Substitutions in an antibody Fv against a DUF1330 domain-containing protein

The target was a DUF1330 domain-containing protein from Streptomycetaceae.

Target sequence: MPAYVIANITTLSENPDLAEYRRRAQATMDPFEGRFVIRGGKVDVREGGWHPVHLSVLEFPTGKHARDWLESPGYREILPLRASVETELVIVENP

Starting Fv, with heavy chain (HC) and light chain (LC) each numbered sequentially: VH: EVQLVESGGGLIQPGGSLRLSCAASGFTFSSNIMSWVRQAPGKGLEWVSVIQTSGTTYYADSVKGRFTISRDNSKNTLYLQMSSLRAEDTAVYYCARFLFVYFDYWGQGTMVTVSS VL: DIQMTQSPFTLSASVGDRVTITCRASQSVKKLLNWYQQKPGKAPKLLIYAASNLYSGVPSRFSGSESGTDFTLTISSLQPEDFATYYCQQDSQYPSTFGQGTKVEIK

In silico complex, binder last:
Amino acid sequence: MPAYVIANITTLSENPDLAEYRRRAQATMDPFEGRFVIRGGKVDVREGGWHPVHLSVLEFPTGKHARDWLESPGYREILPLRASVETELVIVENP
Amino acid sequence: EVQLVESGGGLIQPGGSLRLSCAASGFTFSSNIMSWVRQAPGKGLEWVSVIQTSGTTYYADSVKGRFTISRDNSKNTLYLQMSSLRAEDTAVYYCARFLFVYFDYWGQGTMVTVSS
Amino acid sequence: DIQMTQSPFTLSASVGDRVTITCRASQSVKKLLNWYQQKPGKAPKLLIYAASNLYSGVPSRFSGSESGTDFTLTISSLQPEDFATYYCQQDSQYPSTFGQGTKVEIK
Repeated sequence: MPAYVIANITTLSENPDLAEYRRRAQATMDPFEGRFVIRGGKVDVREGGWHPVHLSVLEFPTGKHARDWLESPGYREILPLRASVETELVIVENP
Repeated sequence: EVQLVESGGGLIQPGGSLRLSCAASGFTFSSNIMSWVRQAPGKGLEWVSVIQTSGTTYYADSVKGRFTISRDNSKNTLYLQMSSLRAEDTAVYYCARFLFVYFDYWGQGTMVTVSS
Repeated sequence: DIQMTQSPFTLSASVGDRVTITCRASQSVKKLLNWYQQKPGKAPKLLIYAASNLYSGVPSRFSGSESGTDFTLTISSLQPEDFATYYCQQDSQYPSTFGQGTKVEIK
């Protein structure tokens, strides 16, 4: 059953490191069969207090694939590139 | 509020065994990488072990084969099973949460003394 | 394993001084170098992560920098609450390793 990683970068920033992070992210997901479904799409807030800024949705074959990706050496190598930007990140998977 | 509370420390003879516990609250325990870090009296910090959310574990060479890190996500508890204890294992043992690229929350520590 | 060599081991300073502590990694840690502060009888607290990023709530007098495998923690104007022991830590690979610590003492 697919799992989704939902990531919100909470600040608008022109940042070369963040651009490099985004450029390299897909390659880190490939061993785990991950892919972008939404890549920084336009956000239309309909109700509630949550106001995400740059929201991305990643799809993985299972929650295990998503968790293994987040903890993988390949992904950890690019994490410093987004260290200066505040990010909110969750995994959502079917029961 | 994030809280980590270690317990199970005490005095033990060399060669003995002891299990440490770390009770976690204030966050989704199953979603976090957890570690043990120790500090011998008057000495620096030494990383001991980590358990990833996948269940994958890693150990410092000084404890490999003698210590086992584990977790019970239904009880929000991290464990360190220590065996074949030596005098050099005498330390305060800290439970720490690893988030992103760093340890952001640490417990108060529990003292383990290995002495005849 | 990556060895972290921290210097000095002890540093005497006065309130208001600029304090510099260095940490050298035995190989590349890809900027995954953190700095922690520890006061006697307390658990460490995070100050700087990923070489140069200030953790939330940490005073701006703390800063971090790097050049290759050399890392520096700077306290621009030492305050009374800054007398403590400081540790660097790499987490670029397991086992994670700490420097030996630098005790900053009142002169």

Nothing here rests on a binding experiment, as every structure and every outcome is a computed prediction.

The first variant combined LC Y49I with LC Y94M. LC Y49, a framework residue, lay against target A83 and hydrogen-bonded to its backbone, while LC Y94 in CDR-L3 rested on target R76. The pair was predicted to be strongly deleterious, so the starting design remained the incumbent, the best design so far. The variant could not be placed reliably on the target. Isoleucine cannot supply the tyrosine's hydrogen bond and neither new residue has a flat ring, but either substitution could have been responsible.

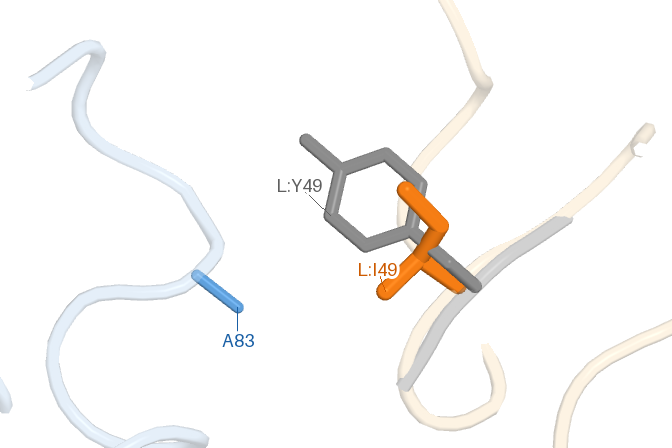
LC Y49I near target A83, overlaid on the earlier design's pose, with the old side chain in gray, the new one in orange and the target in blue. The close-ups each come from a single predicted structure, whose polar contacts are dashed; some don't hold up in repeat predictions, and the text doesn't count them.

Next came LC A50R in CDR-L2, where the alanine only grazed target A83. This variant underperformed the incumbent in silico and was dropped. No trustworthy binding mode emerged. A long, charged side chain may have been hard to accommodate beside the largely nonpolar end of the target helix, which also carries the positive R82.

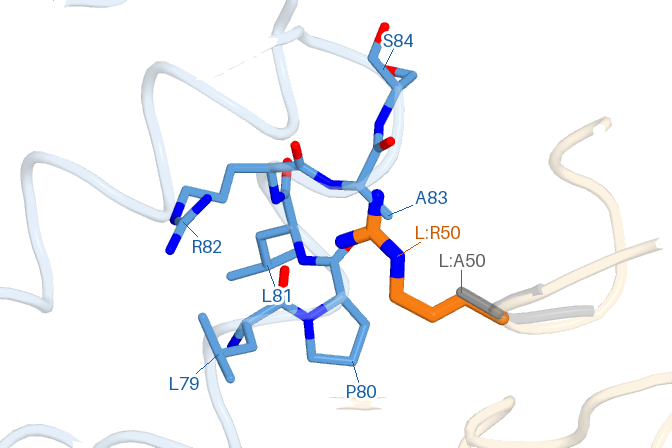
LC A50R overlaid on the earlier design's pose, with target residues L79 through S84.

HC S54A and HC V101Y were tested together. The CDR-H2 serine made marginal contact with target D68 and E71, and the CDR-H3 valine sat against target L79. The variant fell far short of the incumbent in silico, and its position on the target was uncertain. Tyrosine may have been too large for the valine's spot, although the loss of the serine hydroxyl could also have mattered.

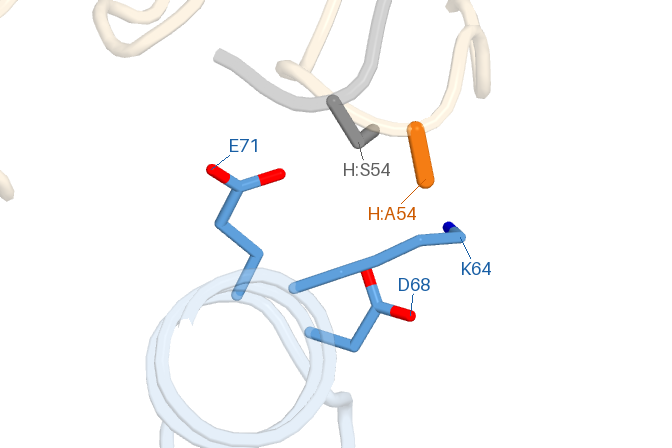
HC S54A with target K64, D68 and E71.

HC T53S changed a CDR-H2 threonine that leaned on target E71 and hydrogen-bonded to it through both backbone and side chain. The substitution was predicted to be beneficial, and this variant became the incumbent. Serine kept both kinds of hydrogen bond while giving up the packing contact. The hydroxyl was probably the useful part of threonine, and its methyl group may have been a hindrance so close to a carboxylate.

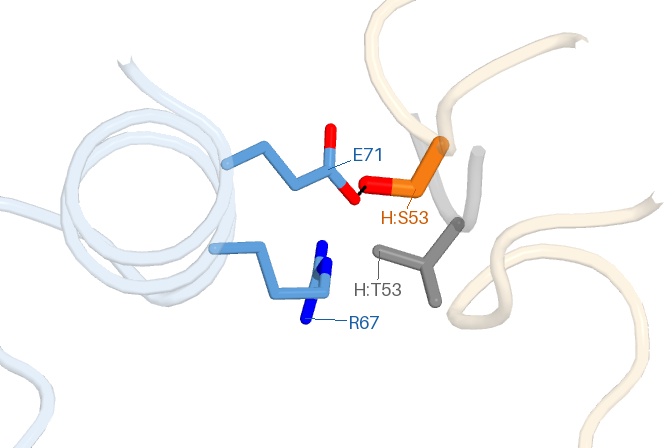
HC T53S with target R67 and E71.

On that background, HC F98W enlarged a CDR-H3 phenylalanine that only brushed target R76. It underperformed by a wide margin in silico and was discarded. The complex could not be modelled with confidence. One possibility is that the phenylalanine helped shape the loop in a space too tight for an indole ring.

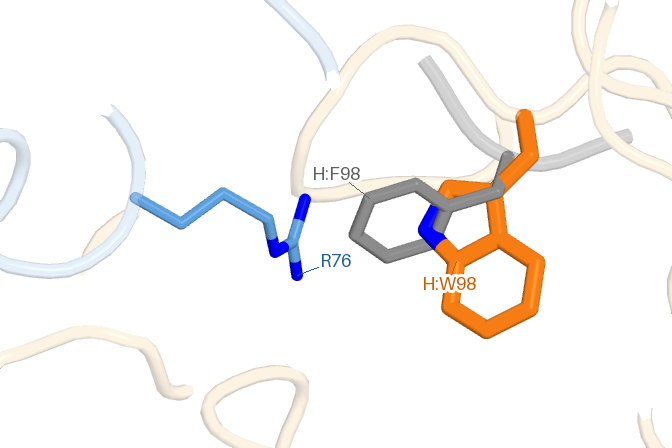
HC F98W with target R76.

HC F98R put a positive charge in place of the same phenylalanine at the edge of target R76. This was predicted to be deleterious, and the incumbent stood. The new arginine lay close to target R76, and although LC Y94 gained contact with that residue, LC D91 lost its salt bridge to it. Repulsion between the arginines plausibly disturbed an existing charge pair.

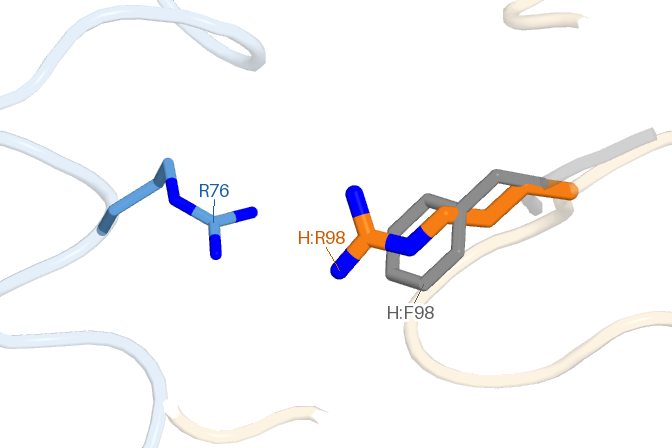
HC F98R with target R76.

In CDR-H1, HC S31V replaced a serine in glancing contact with target R67. The predicted effect was strongly deleterious, so the serine stayed. There was no dependable model of the contacts, but a branched hydrocarbon seems a poor partner for an arginine's charged tip, having no way to accept its hydrogen bonds.

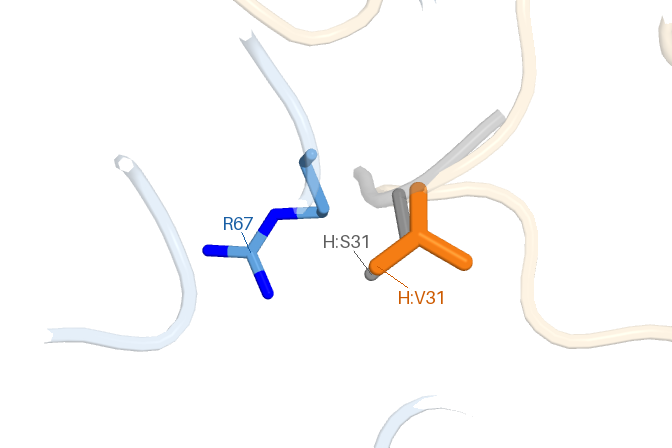
HC S31V with target R67.

The next variant paired HC S31D with HC F100L. The serine was the one bordering target R67, and the CDR-H3 phenylalanine lay on target L79 and A83. This combination outperformed the incumbent in silico, and both substitutions were carried forward alongside HC T53S. HC D31 settled against target R67 and formed a salt bridge with it, though it also came near the like-charged target E93. HC L100 contacted target L70 and L79 and made a backbone hydrogen bond to target R76.

The light chain contacts shifted too: LC K31 met target S84 and LC L32 met target L79, while LC A50 no longer sat snugly on target A83. Charge pairing and a better-fitting aliphatic side chain are both reasonable explanations, but this variant could not divide the credit between them.

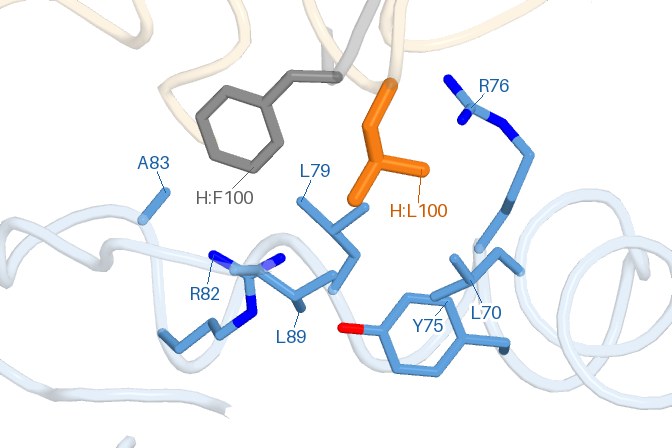
HC F100L with target L70, Y75, R76, L79, R82, A83 and L89.

HC S54E altered a CDR-H2 serine that, in the new incumbent, made a backbone hydrogen bond to target E71. It underperformed severely in silico and was not kept. No convincing bound arrangement was found. With target D68 and E71 both nearby, repulsion of the added carboxylate was a likely cause.

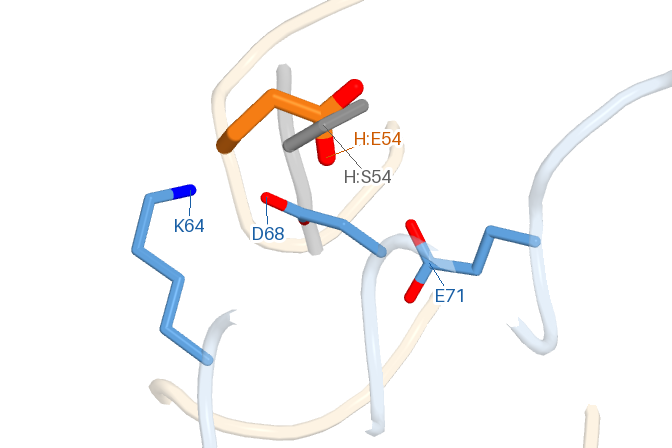
HC S54E overlaid on the earlier design's pose, with target K64, D68 and E71.

One position earlier, HC S53H replaced the serine whose backbone and hydroxyl both bonded to target E71. The prediction was deleterious, leaving the incumbent unchanged. Histidine lay against target R67 and E71 and hydrogen-bonded to target D68 and E71. LC A50 also regained its contact with target A83, and LC N53 bonded to that residue's backbone. In exchange, target E71 lost its packing with HC Q52 and its backbone hydrogen bond from HC S54, and LC K31 left target S84. The ring apparently made its own contacts at the expense of its neighbours' fit.

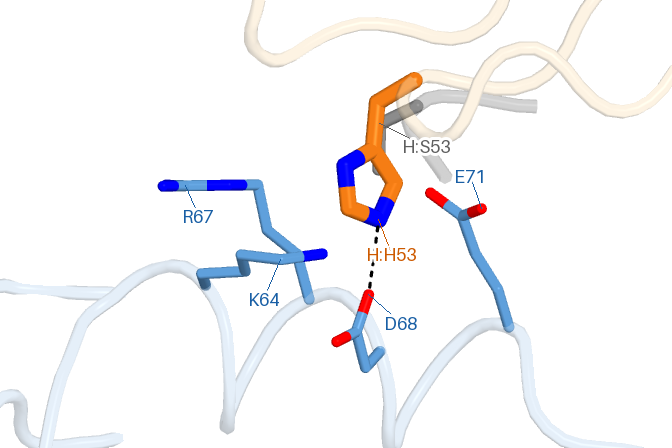
HC S53H with target K64, R67, D68 and E71.

HC I33L and HC S53G together changed two partners of target E71, the CDR-H1 isoleucine resting on it and the CDR-H2 serine hydrogen-bonded to it. The pair was predicted to be highly deleterious and was set aside. The binding mode was left unresolved. Glycine removes the hydroxyl and can loosen a loop, and leucine branches differently from isoleucine, so either might have spoiled the fit around the glutamate.

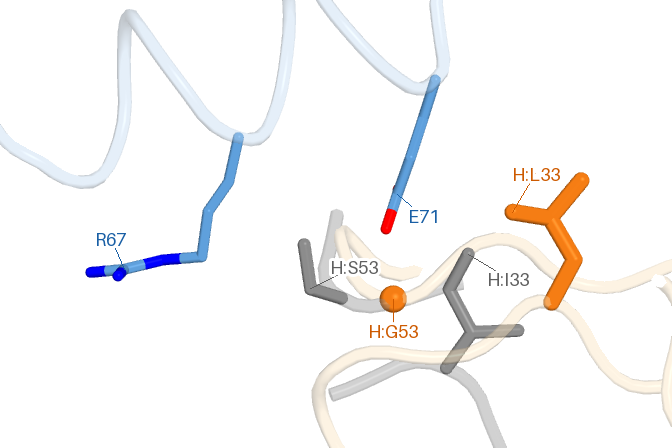
HC S53G and HC I33L with target R67 and E71.

LC D91E lengthened the CDR-L3 aspartate that held target R76 through a salt bridge and a backbone hydrogen bond. It was predicted to be neutral, and the incumbent kept its aspartate. The glutamate made only slight contact with target R76. The contacts did not explain why losing those interactions cost so little.

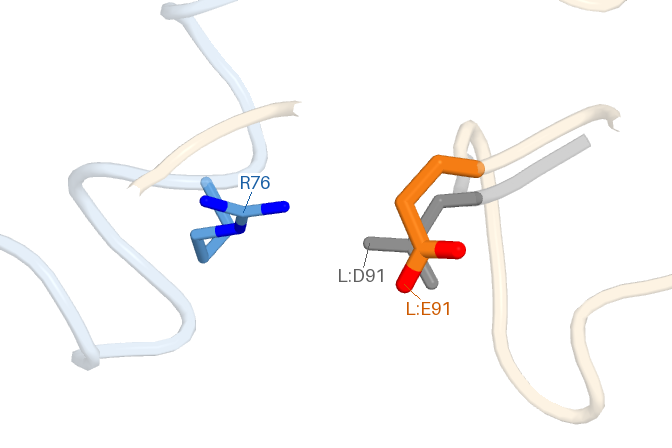
LC D91E with target R76.

HC S54Q returned to the serine with the backbone hydrogen bond to target E71. The variant ran about level with the incumbent in silico and did not replace it. Glutamine lacked that bond and merely skimmed target K64, D68 and E71. Since glutamine is close to glutamate in size, this suggests that the trouble with HC S54E was its charge more than its length.

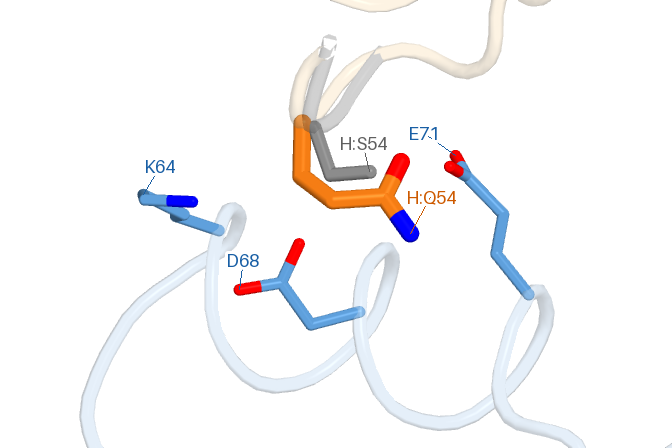
HC S54Q with target K64, D68 and E71.

HC D31I removed the CDR-H1 carboxylate that paired with target R67 and lay near target E93. On its own, this substitution was predicted to be strongly deleterious, and the aspartate was retained. Isoleucine still touched target R67 but could form no salt bridge, and HC L100 lost contact with target L70. Taken with the valine result, this argues that nonpolar contact was not enough here, and that the salt bridge outweighed any repulsion from target E93.

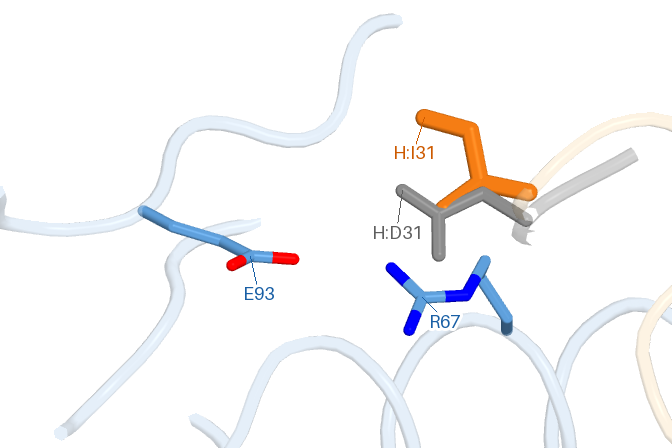
HC D31I with target R67 and E93.

Another variant joined HC D31Y to HC L100D, replacing both the salt-bridge partner of target R67 and the CDR-H3 leucine that lay on target L70 and L79. It greatly underperformed the incumbent in silico. Tyrosine rested on target R67 and hydrogen-bonded to target E93, but the charge pair was gone. HC D100 preserved the backbone hydrogen bond to target R76 while losing contact with both target leucines. The missing salt bridge and a charge placed by a hydrophobic patch may each have contributed.

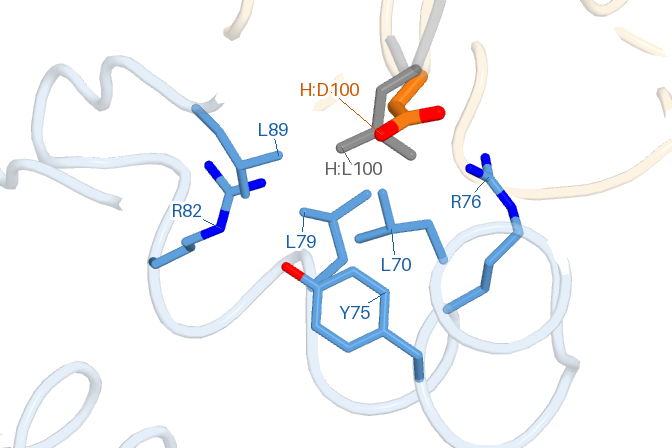
HC L100D with target L70, Y75, R76, L79, R82 and L89.

LC A50H was then combined with LC D91E. The CDR-L2 alanine scarcely reached target A83, while the CDR-L3 aspartate had its salt bridge and backbone hydrogen bond to target R76. The predicted effect was neutral, and neither substitution was adopted. Histidine lay against target A83, and the glutamate again made little contact with target R76. Because LC D91E alone had also been neutral, the histidine seemed tolerated without adding much, so bulk alone probably did not account for the LC A50R result.

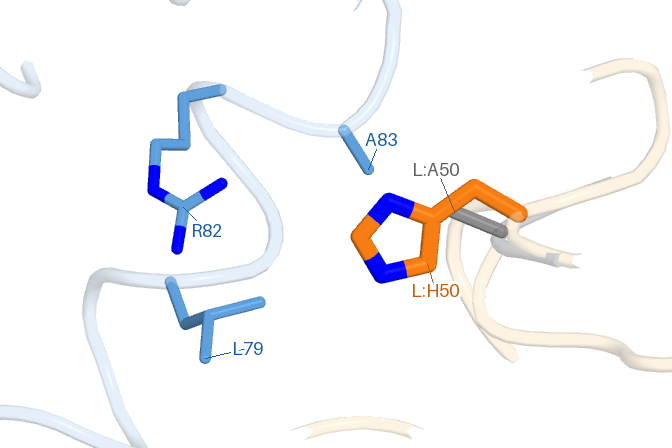
LC A50H with target L79, R82 and A83.

The best design overall carried HC S31D, HC T53S and HC F100L, with the light chain unchanged. It far outperformed the starting design in silico, although its modelled interface was only moderately confident.

Final sequence: VH: EVQLVESGGGLIQPGGSLRLSCAASGFTFSDNIMSWVRQAPGKGLEWVSVIQSSGTTYYADSVKGRFTISRDNSKNTLYLQMSSLRAEDTAVYYCARFLLVYFDYWGQGTMVTVSS VL: DIQMTQSPFTLSASVGDRVTITCRASQSVKKLLNWYQQKPGKAPKLLIYAASNLYSGVPSRFSGSESGTDFTLTISSLQPEDFATYYCQQDSQYPSTFGQGTKVEIK

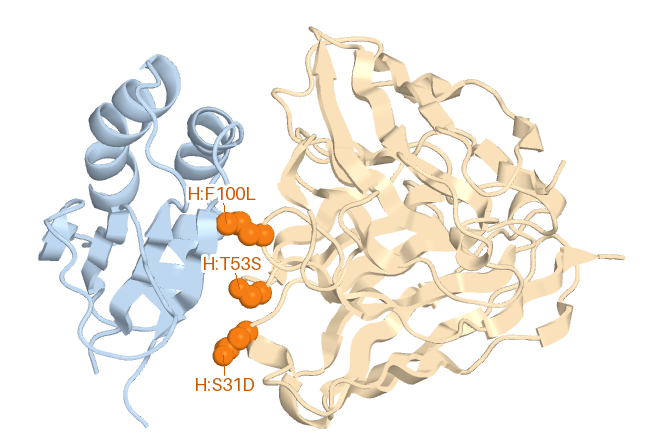
The whole final complex, with the target in pale blue, the binder in pale orange and the side chains of HC D31, S53 and L100 as orange spheres.

For a binder to this target, the predictions favored an aspartate at HC 31 to pair with target R67, and a small hydroxyl side chain at HC 53 to hydrogen-bond to target E71, with HC I33, Q52 and S54 gathered around the same glutamate. They also favored moderately sized aliphatic residues on the hydrophobic patch formed by target L70, L79 and P80, supplied by HC L100, HC V101 and LC L32, though the leucine at HC 100 was never tested alone. LC D91 paired with target R76, but glutamate served about as well there, as did glutamine at HC 54. LC K30, K31 and N53 completed the interface against target P80, S84 and E86.

The predictions disfavored branched hydrophobic residues at HC 31, histidine at HC 53, a negative charge at HC 54, arginine at LC 50, and either tryptophan or arginine in place of HC F98. Aspartate at HC 100, tyrosine at HC 101, leucine at HC 33, glycine at HC 53 and the replacements of LC Y49 and Y94 were seen only in pairs that fared poorly, so they call for caution even though their individual effects remained unknown.